Researcher: A tyrosine on one of the target's helices meets both helices of our minibinder and the loop between them. The target is a bacterial polymerase beta nucleotidyltransferase domain-containing protein.

Its sequence is: MNALIKEKVGLFLERLSDNGITPEKAYIFGSYAKGIENRLSDIDIAIISSGLSNDRFKERIRLMKIAYSVDSRIEPVPFNSATFVEEDPLVWEILTTGMLL

The starting binder is: MREAIRHYERKPGRSADVILLLEVMFAEGEPAEQLLPMAEHKYLRTRQVVRDLRRFIREGYPVDPALLRSWEEQHEAAKRLVKRLRAEIRRQRQ

In silico complex, binder last:
């Protein structure tokens, strides 16, 4: 993962904390984690926190508002800590192919 | 090629959700200027995926037609959203 992408991801996480969303865990996943990214690839970031509600739609809008000030490629996916479980196929993908941040 | 096809198969639900989220954010009053770069990214990204899938089909790789249709629908949705956001920005500048 190149230095510019690392910088953008770090800034996004910093701004989450500044906005009261403290990640308990965060993963980069998708094409960047698999090493198959190109210049048009999304930057997929999972954010896990007990401070995120079960309403993923509302929480995703909240994260998107922070993300669009950092990089238009960032695609955040929120998880309440209780819902970050292997029975969820997306969580399985994140745990098996993602990179802990 | 097969790794890319597999990746596109896992992605379509999440990508369609982002375009829908941007549409909802616009309807709820988010500034078009803030949303446009993400919508433009989705337009370019979905266009690339459609082009890739069509090429893979021509090259003989097994691609589910429903997968291609899903990405085509996303691309058309992203295109419409970009047009709406640009029109709003232009209107505000009058």
């Amino acid at each position: 993962m190149n230095a510019l992408i690392k910088e953008k991801v770090g800034l996004f996480l910093e701004r989450l904390s500044d906005n009261g969303i403290t990640p308990e865990k965060a993963y980069i996943f998708g094409s960047y984690a698999k090493g198959i990214e190109n210049r048009l690839s999304d930057i997929d970031i999972a954010i896990i926190s007990s401070g995120l509600s079960n309403d993923r739609f509302k929480e995703r809008i909240r994260l998107m508002k922070i993300a669009y000030s950092v990089d238009s490629r960032i695609e955040p996916v929120p998880f309440n800590s209780a819902t970050f479980v292997e029975e969820d196929p997306l969580v399985w993908e994140i745990l098996t192919t993602g990179m802990l941040l | 090629m097969r790794e890319a096809i597999r990746h596109y198969e896992r992605k379509p639900g999440r990508s369609a959700d982002v375009i829908l989220l941007l549409e909802v954010m616009f309807a709820e009053g988010e500034p078009a200027e803030q949303l446009l770069p993400m919508a433009e990214h989705k337009y370019l990204r979905t266009r690339q995926v459609v082009r890739d899938l069509r090429r893979f089909i021509r090259e003989g790789y097994p691609v589910d037609p429903a997968l291609l249709r899903s990405w085509e629908e996303q691309h058309e949705a992203a295109k419409r959203l970009v047009k709406r956001l640009r029109a709003e920005i232009r209107r505000q500048r009058q």

Modeller: Every structure and binding effect we discuss is inferred by computation, not measured.

Researcher: Would the P37H and H41M mutant bind better or worse than the starting design?

Modeller: Far worse, by prediction. Binder His37 gains a hydrogen bond to target Ser72. Binder Met41 still rests against target Leu40 and Arg73 but loses histidine's hydrogen bond to target Asp42. That loss may matter, though either edit could be responsible.

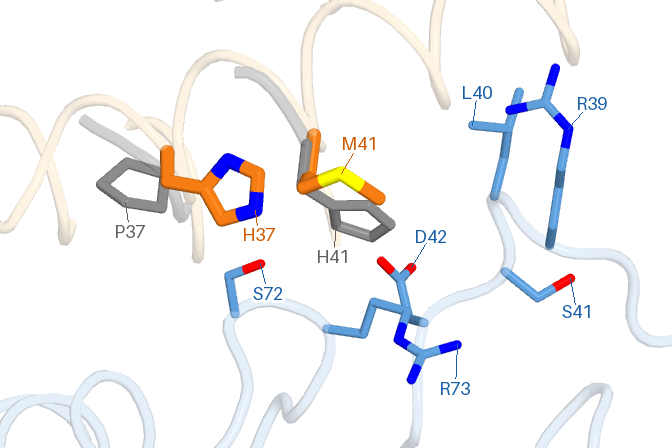
H41M and P37H near target Leu40, Asp42, Ser72 and Arg73, with old side chains gray, new ones orange and target residues blue. Only one of the repeated predictions is pictured each time, with dashes for its possible hydrogen bonds; the discussion ignores those that don't recur across predictions.

Researcher: Do E30D and L35W leave binding intact?

Modeller: Yes, predicted binding is essentially untouched. The shorter binder Asp30 keeps the salt bridge to target Lys65 but loses the hydrogen bond to Tyr68, that target tyrosine. Binder Trp35 spreads beyond it onto target Met64 and Lys65, perhaps compensating. Neither edit is kept.

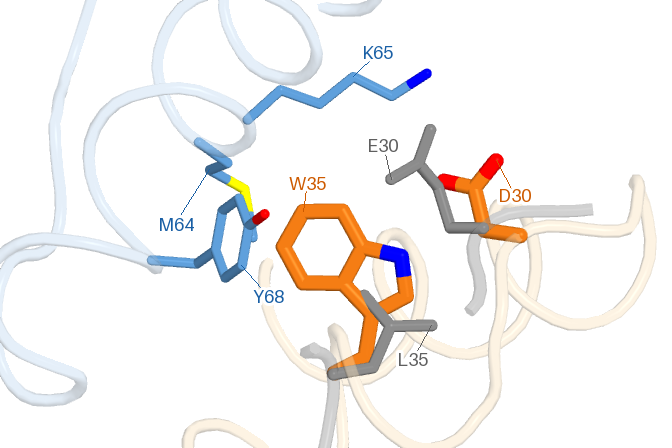
L35W and E30D beside target Met64, Lys65 and Tyr68.

Researcher: What's the verdict on D17S with E30K?

Modeller: Unfavourable, with much weaker predicted binding. Binder Ser17 gains a hydrogen bond to target Arg60, but binder Lys30 gives up both the salt bridge to target Lys65 and the hydrogen bond to Tyr68. Bringing two positive charges together probably hurts.

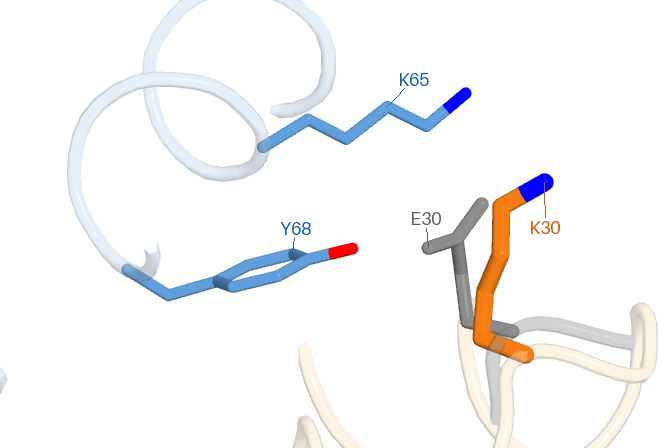
E30K beside target Lys65 and Tyr68.

Researcher: Is binding impaired by E3I and L44V?

Modeller: No, it's predicted to be preserved. Binder Ile3 touches target Ile36 and binder Val44 touches target Leu40, just as the originals do, so both positions seem tolerant. The start remains the running best.

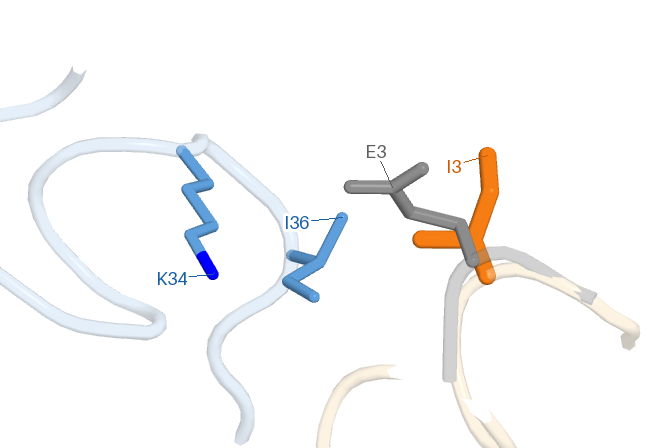
E3I near target Lys34 and Ile36.

Researcher: If we introduce S15L and L21Y, should the binder improve?

Modeller: No, expect a decline. Binder Leu15 newly reaches target Leu90, and binder Tyr21 adds target Met64 to leucine's contacts with Phe57, Arg60 and Ile61. However, binder His7 and Lys11 lose some packing, so the added bulk may shift the first helix.

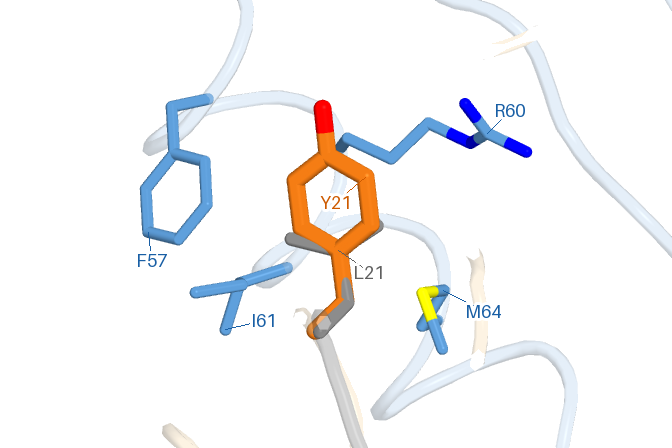
L21Y among target Phe57, Arg60, Ile61 and Met64.

Researcher: Would dropping E30Y with R45V from the panel mean missing a better binder?

Modeller: No, predicted binding declines sharply. Binder Tyr30 lies against target Lys65 and Tyr68 without glutamate's salt bridge or hydrogen bond, while binder position 45 trades target Ser41 for Leu40. This again suggests that the loop needs its acid, though R45V may contribute.

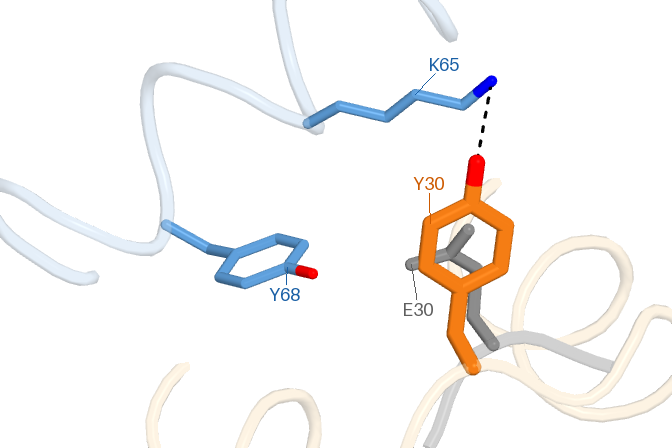
E30Y beside target Lys65 and Tyr68.

Researcher: Would the L21D mutant bind better or worse than the running best?

Modeller: Worse, as modelled. Binder Asp21 forms a salt bridge with target Arg60 and reaches Met64, but leaves the target's Phe57 ring. The ion pair probably can't repay the cost of putting a charge among nonpolar side chains.

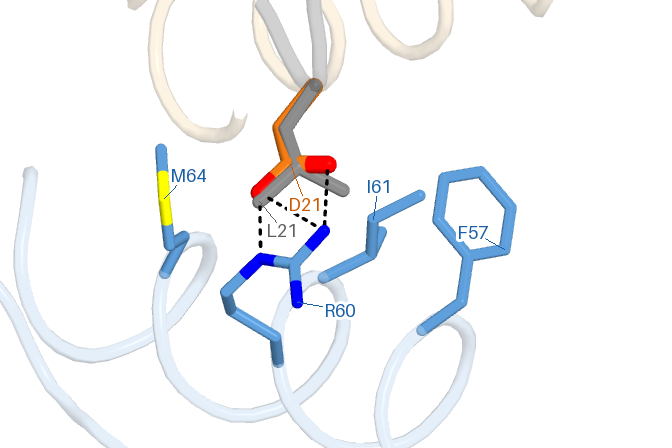
L21D among target Phe57, Arg60, Ile61 and Met64.

Researcher: Do D17N and L22R leave binding intact?

Modeller: No, they're predicted to impair it. Binder Asn17 only grazes the target. Binder position 22 exchanges packing against target Met64 for a salt bridge to target Glu75, while binder Lys11 loses its own bridge to that acid. The two bases may be competing.

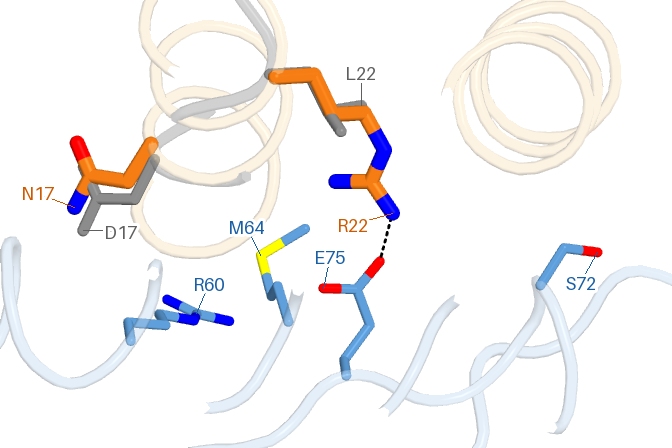
L22R and D17N near target Arg60, Met64, Ser72 and Glu75.

Researcher: What's the verdict on M38F?

Modeller: Favourable: predicted binding improves, and this becomes the running best. On the binder's second helix, Phe38 meets the same target residues as methionine: Met64, Ala67, Tyr68 and Ser72. No new partner explains the gain, but a rigid ring may fill this largely nonpolar patch better than a flexible chain.

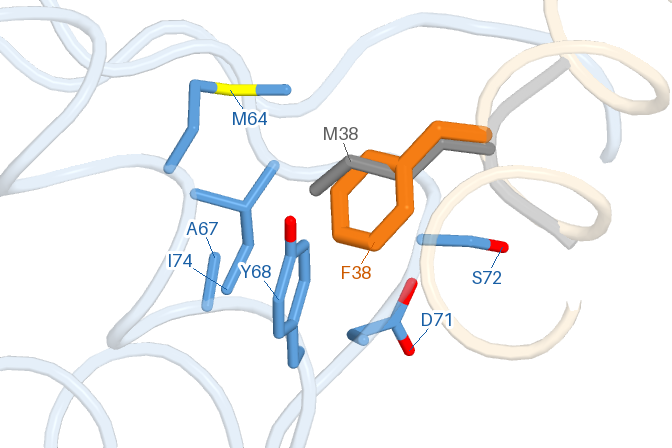
M38F among target Met64, Ala67, Tyr68 and Ser72.

Researcher: Is binding impaired by L22F?

Modeller: No, it's computed to hold steady, and the edit isn't kept. Binder Phe22 settles against target Met64, which leucine now only brushes, while binder Lys11 loses packing against target Asp42. The extra nonpolar surface brings no apparent net benefit.

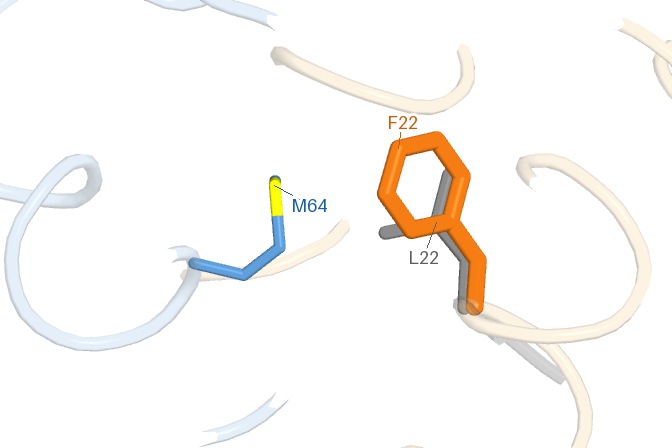
L22F beside target Met64.

Researcher: Should we expect Q34A to improve the binder?

Modeller: No, expect no meaningful change. Binder Ala34 still touches target Tyr68, suggesting that glutamine's amide adds little. The running best stands.

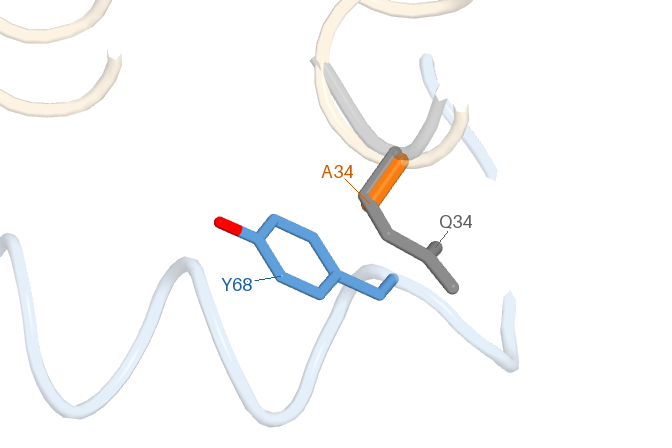
Q34A beside target Tyr68.

Researcher: If I leave out L21W with L44W, do I miss a better binder?

Modeller: No, modelled binding falls steeply. Binder Trp21 retains target Phe57 and Arg60 but loses Ile61, while binder Trp44 stays on target Leu40. Tryptophan may be too large to sit well at position 21, although this pair doesn't isolate it.

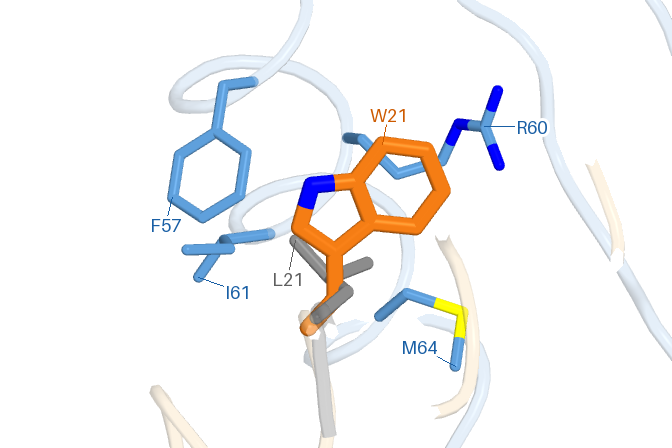
L21W among target Phe57, Arg60, Ile61 and Met64.

Researcher: Would L22R alone bind better or worse than the running best?

Modeller: Neither; it's predicted to be about the same, so leucine stays. Here binder Arg22 lies against target Met64 without bridging to Glu75, and binder Lys11 keeps its salt bridges. The earlier decline might reflect D17N or the different residue at binder position 38.

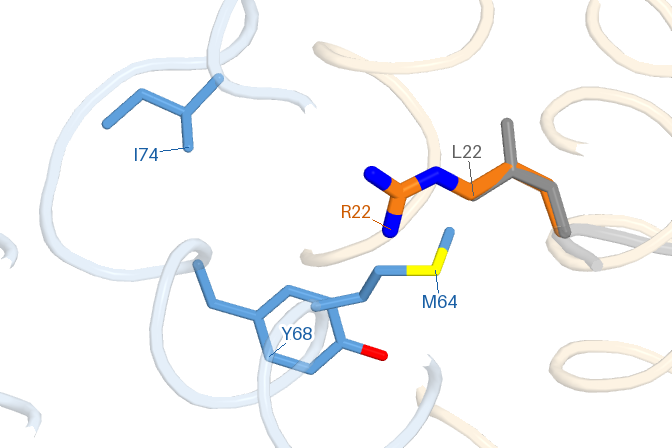
L22R near target Met64, Tyr68 and Ile74.

Researcher: Do D17E and E23Q leave binding intact?

Modeller: Yes, they're predicted to improve it, and both carry forward. Binder Asp17 scarcely reaches target Arg60, whereas glutamate, one carbon longer, forms a salt bridge. Binder position 23 has no lasting contact either way. The bridge is the likelier cause, but removing a negative charge at 23 could also help.

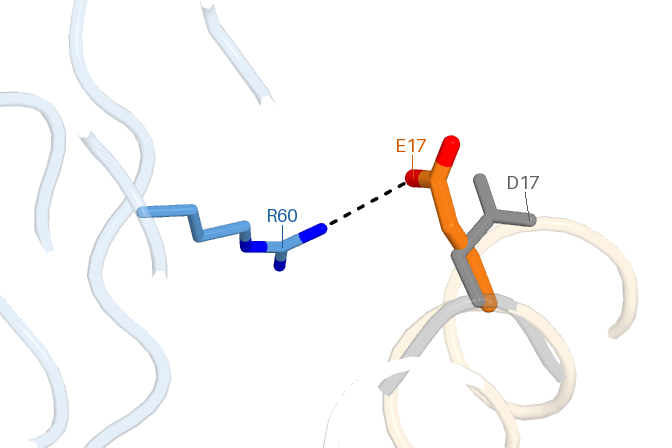
D17E beside target Arg60.

Researcher: What's the verdict on L21H with R45L?

Modeller: Unfavourable, with weaker computed binding. Binder His21 keeps leucine's partners and adds a hydrogen bond to the backbone of target Phe57, while binder position 45 stays at the fringe. These contacts don't explain the decline; burying a polar ring or losing arginine's charge might.

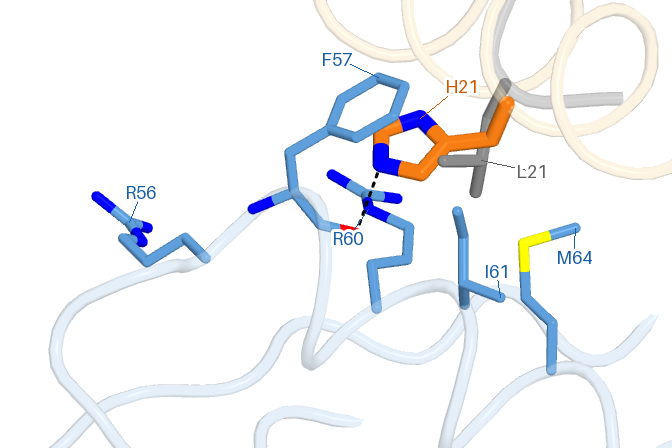
L21H among target Phe57, Arg60, Ile61 and Met64.

Researcher: Is binding impaired by Q34E and F38Y?

Modeller: Yes, severely, in the prediction. Both binder residues keep their partners, including target Tyr68, so the contacts offer no explanation. Perhaps the new hydroxyl or the new charge is costly to shield from water there.

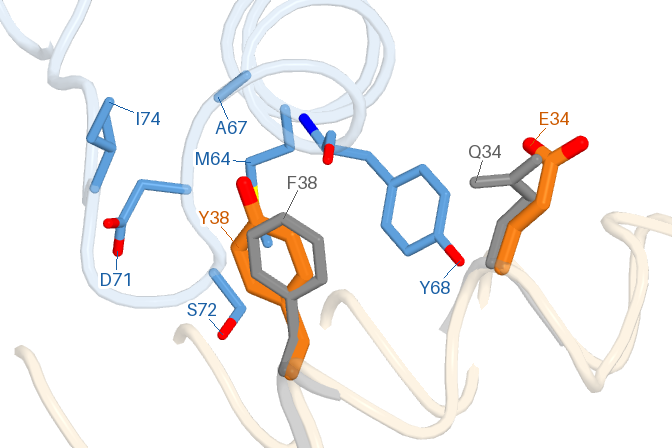
F38Y and Q34E near target Met64, Ala67, Tyr68 and Ser72.

Researcher: If we introduce L35F and R45D, should the binder improve?

Modeller: No, expect a large decline. Binder Phe35 stays against target Tyr68, but binder Asp45 puts a negative charge near target Asp42. Binder Lys11 also loses its bridges to target Asp44 and Glu75, and binder Glu30 its hydrogen bond to target Tyr68. Repulsion at the acidic patch is plausible, as is crowding by the new ring.

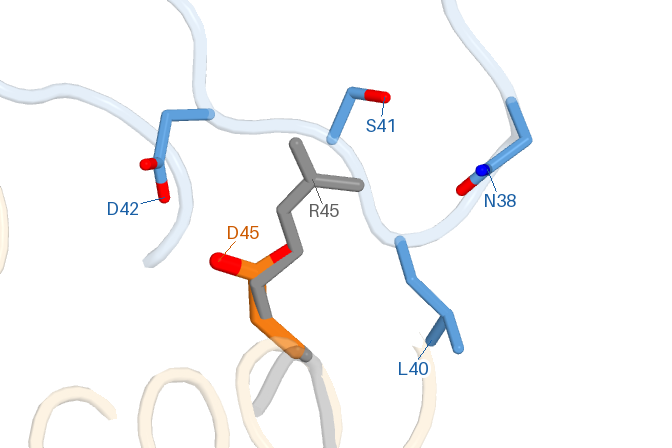
R45D near target Asn38, Leu40, Ser41 and Asp42.

Researcher: Would skipping M25A with R45I mean missing a better binder?

Modeller: No, predicted binding is far weaker. This mutant can't be placed reliably on the target, so its contacts are unknown. Binder Met25 spans target Ile61, Met64 and Tyr68, and trimming it probably leaves a gap, though losing binder Arg45 may matter too.

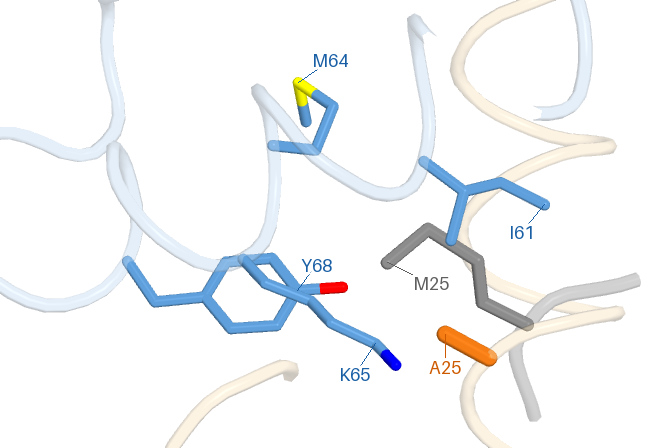
M25A near target Ile61, Met64, Lys65 and Tyr68.

Researcher: Would the P12A and L21A mutant bind better or worse than the running best?

Modeller: Better, by prediction, and both edits are kept. Binder Ala21 loses target Arg60 but still meets Phe57, Ile61 and Met64. Binder Arg14, Val18 and Leu22 gain packing against target Phe29, Arg60 and Met64 respectively, although binder Arg14 and Lys42 each lose a salt bridge and binder Phe38 leaves target Met64. A smaller side chain may let the first helix settle closer. Binder position 12 makes no stable contact, but replacing proline could steady that helix, so neither edit gets sole credit.

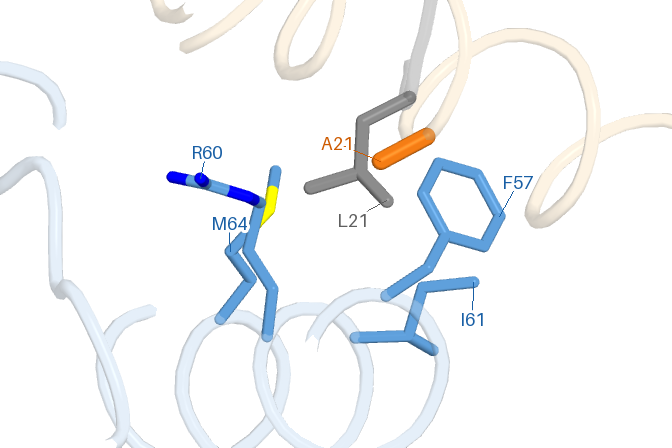
L21A among target Phe57, Arg60, Ile61 and Met64.

Researcher: Which design is best overall?

Modeller: The one carrying P12A, D17E, L21A, E23Q and M38F. It's predicted to bind far better than the start, with a confidently modelled interface.

Its sequence is: MREAIRHYERKAGRSAEVILALQVMFAEGEPAEQLLPFAEHKYLRTRQVVRDLRRFIREGYPVDPALLRSWEEQHEAAKRLVKRLRAEIRRQRQ

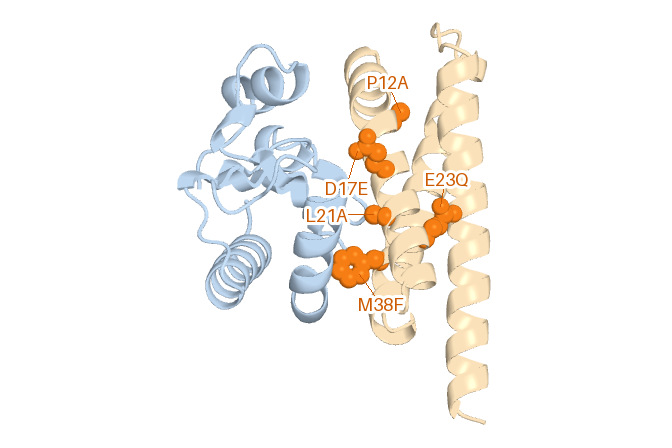
The final complex, with the target pale blue, the binder pale orange and side chains that differ from the start as orange spheres.

Researcher: So what does this target want from a binder?

Modeller: The predictions favour a close nonpolar fit along target Phe57, Ile61, Met64 and Tyr68. On the binder, that means phenylalanine at 38 and, judging from paired edits, methionine at 25 and alanine at 21. Around this core they favour complementary polar groups: binder Glu17 for target Arg60, an acid at binder 30 for target Lys65, binder Lys11 for target Asp42, Asp44 and Glu75, and binder His41 hydrogen bonding to target Asp42. Binder positions 3, 22, 34 and 44 tolerate some substitutions without predicted gain.

The predictions argue against aspartate at binder 21. Less certainly, because those edits come in pairs, they also disfavour bulky rings there, trimming 25, losing the acid at 30, tyrosine at 38, and replacing binder His41 or Arg45.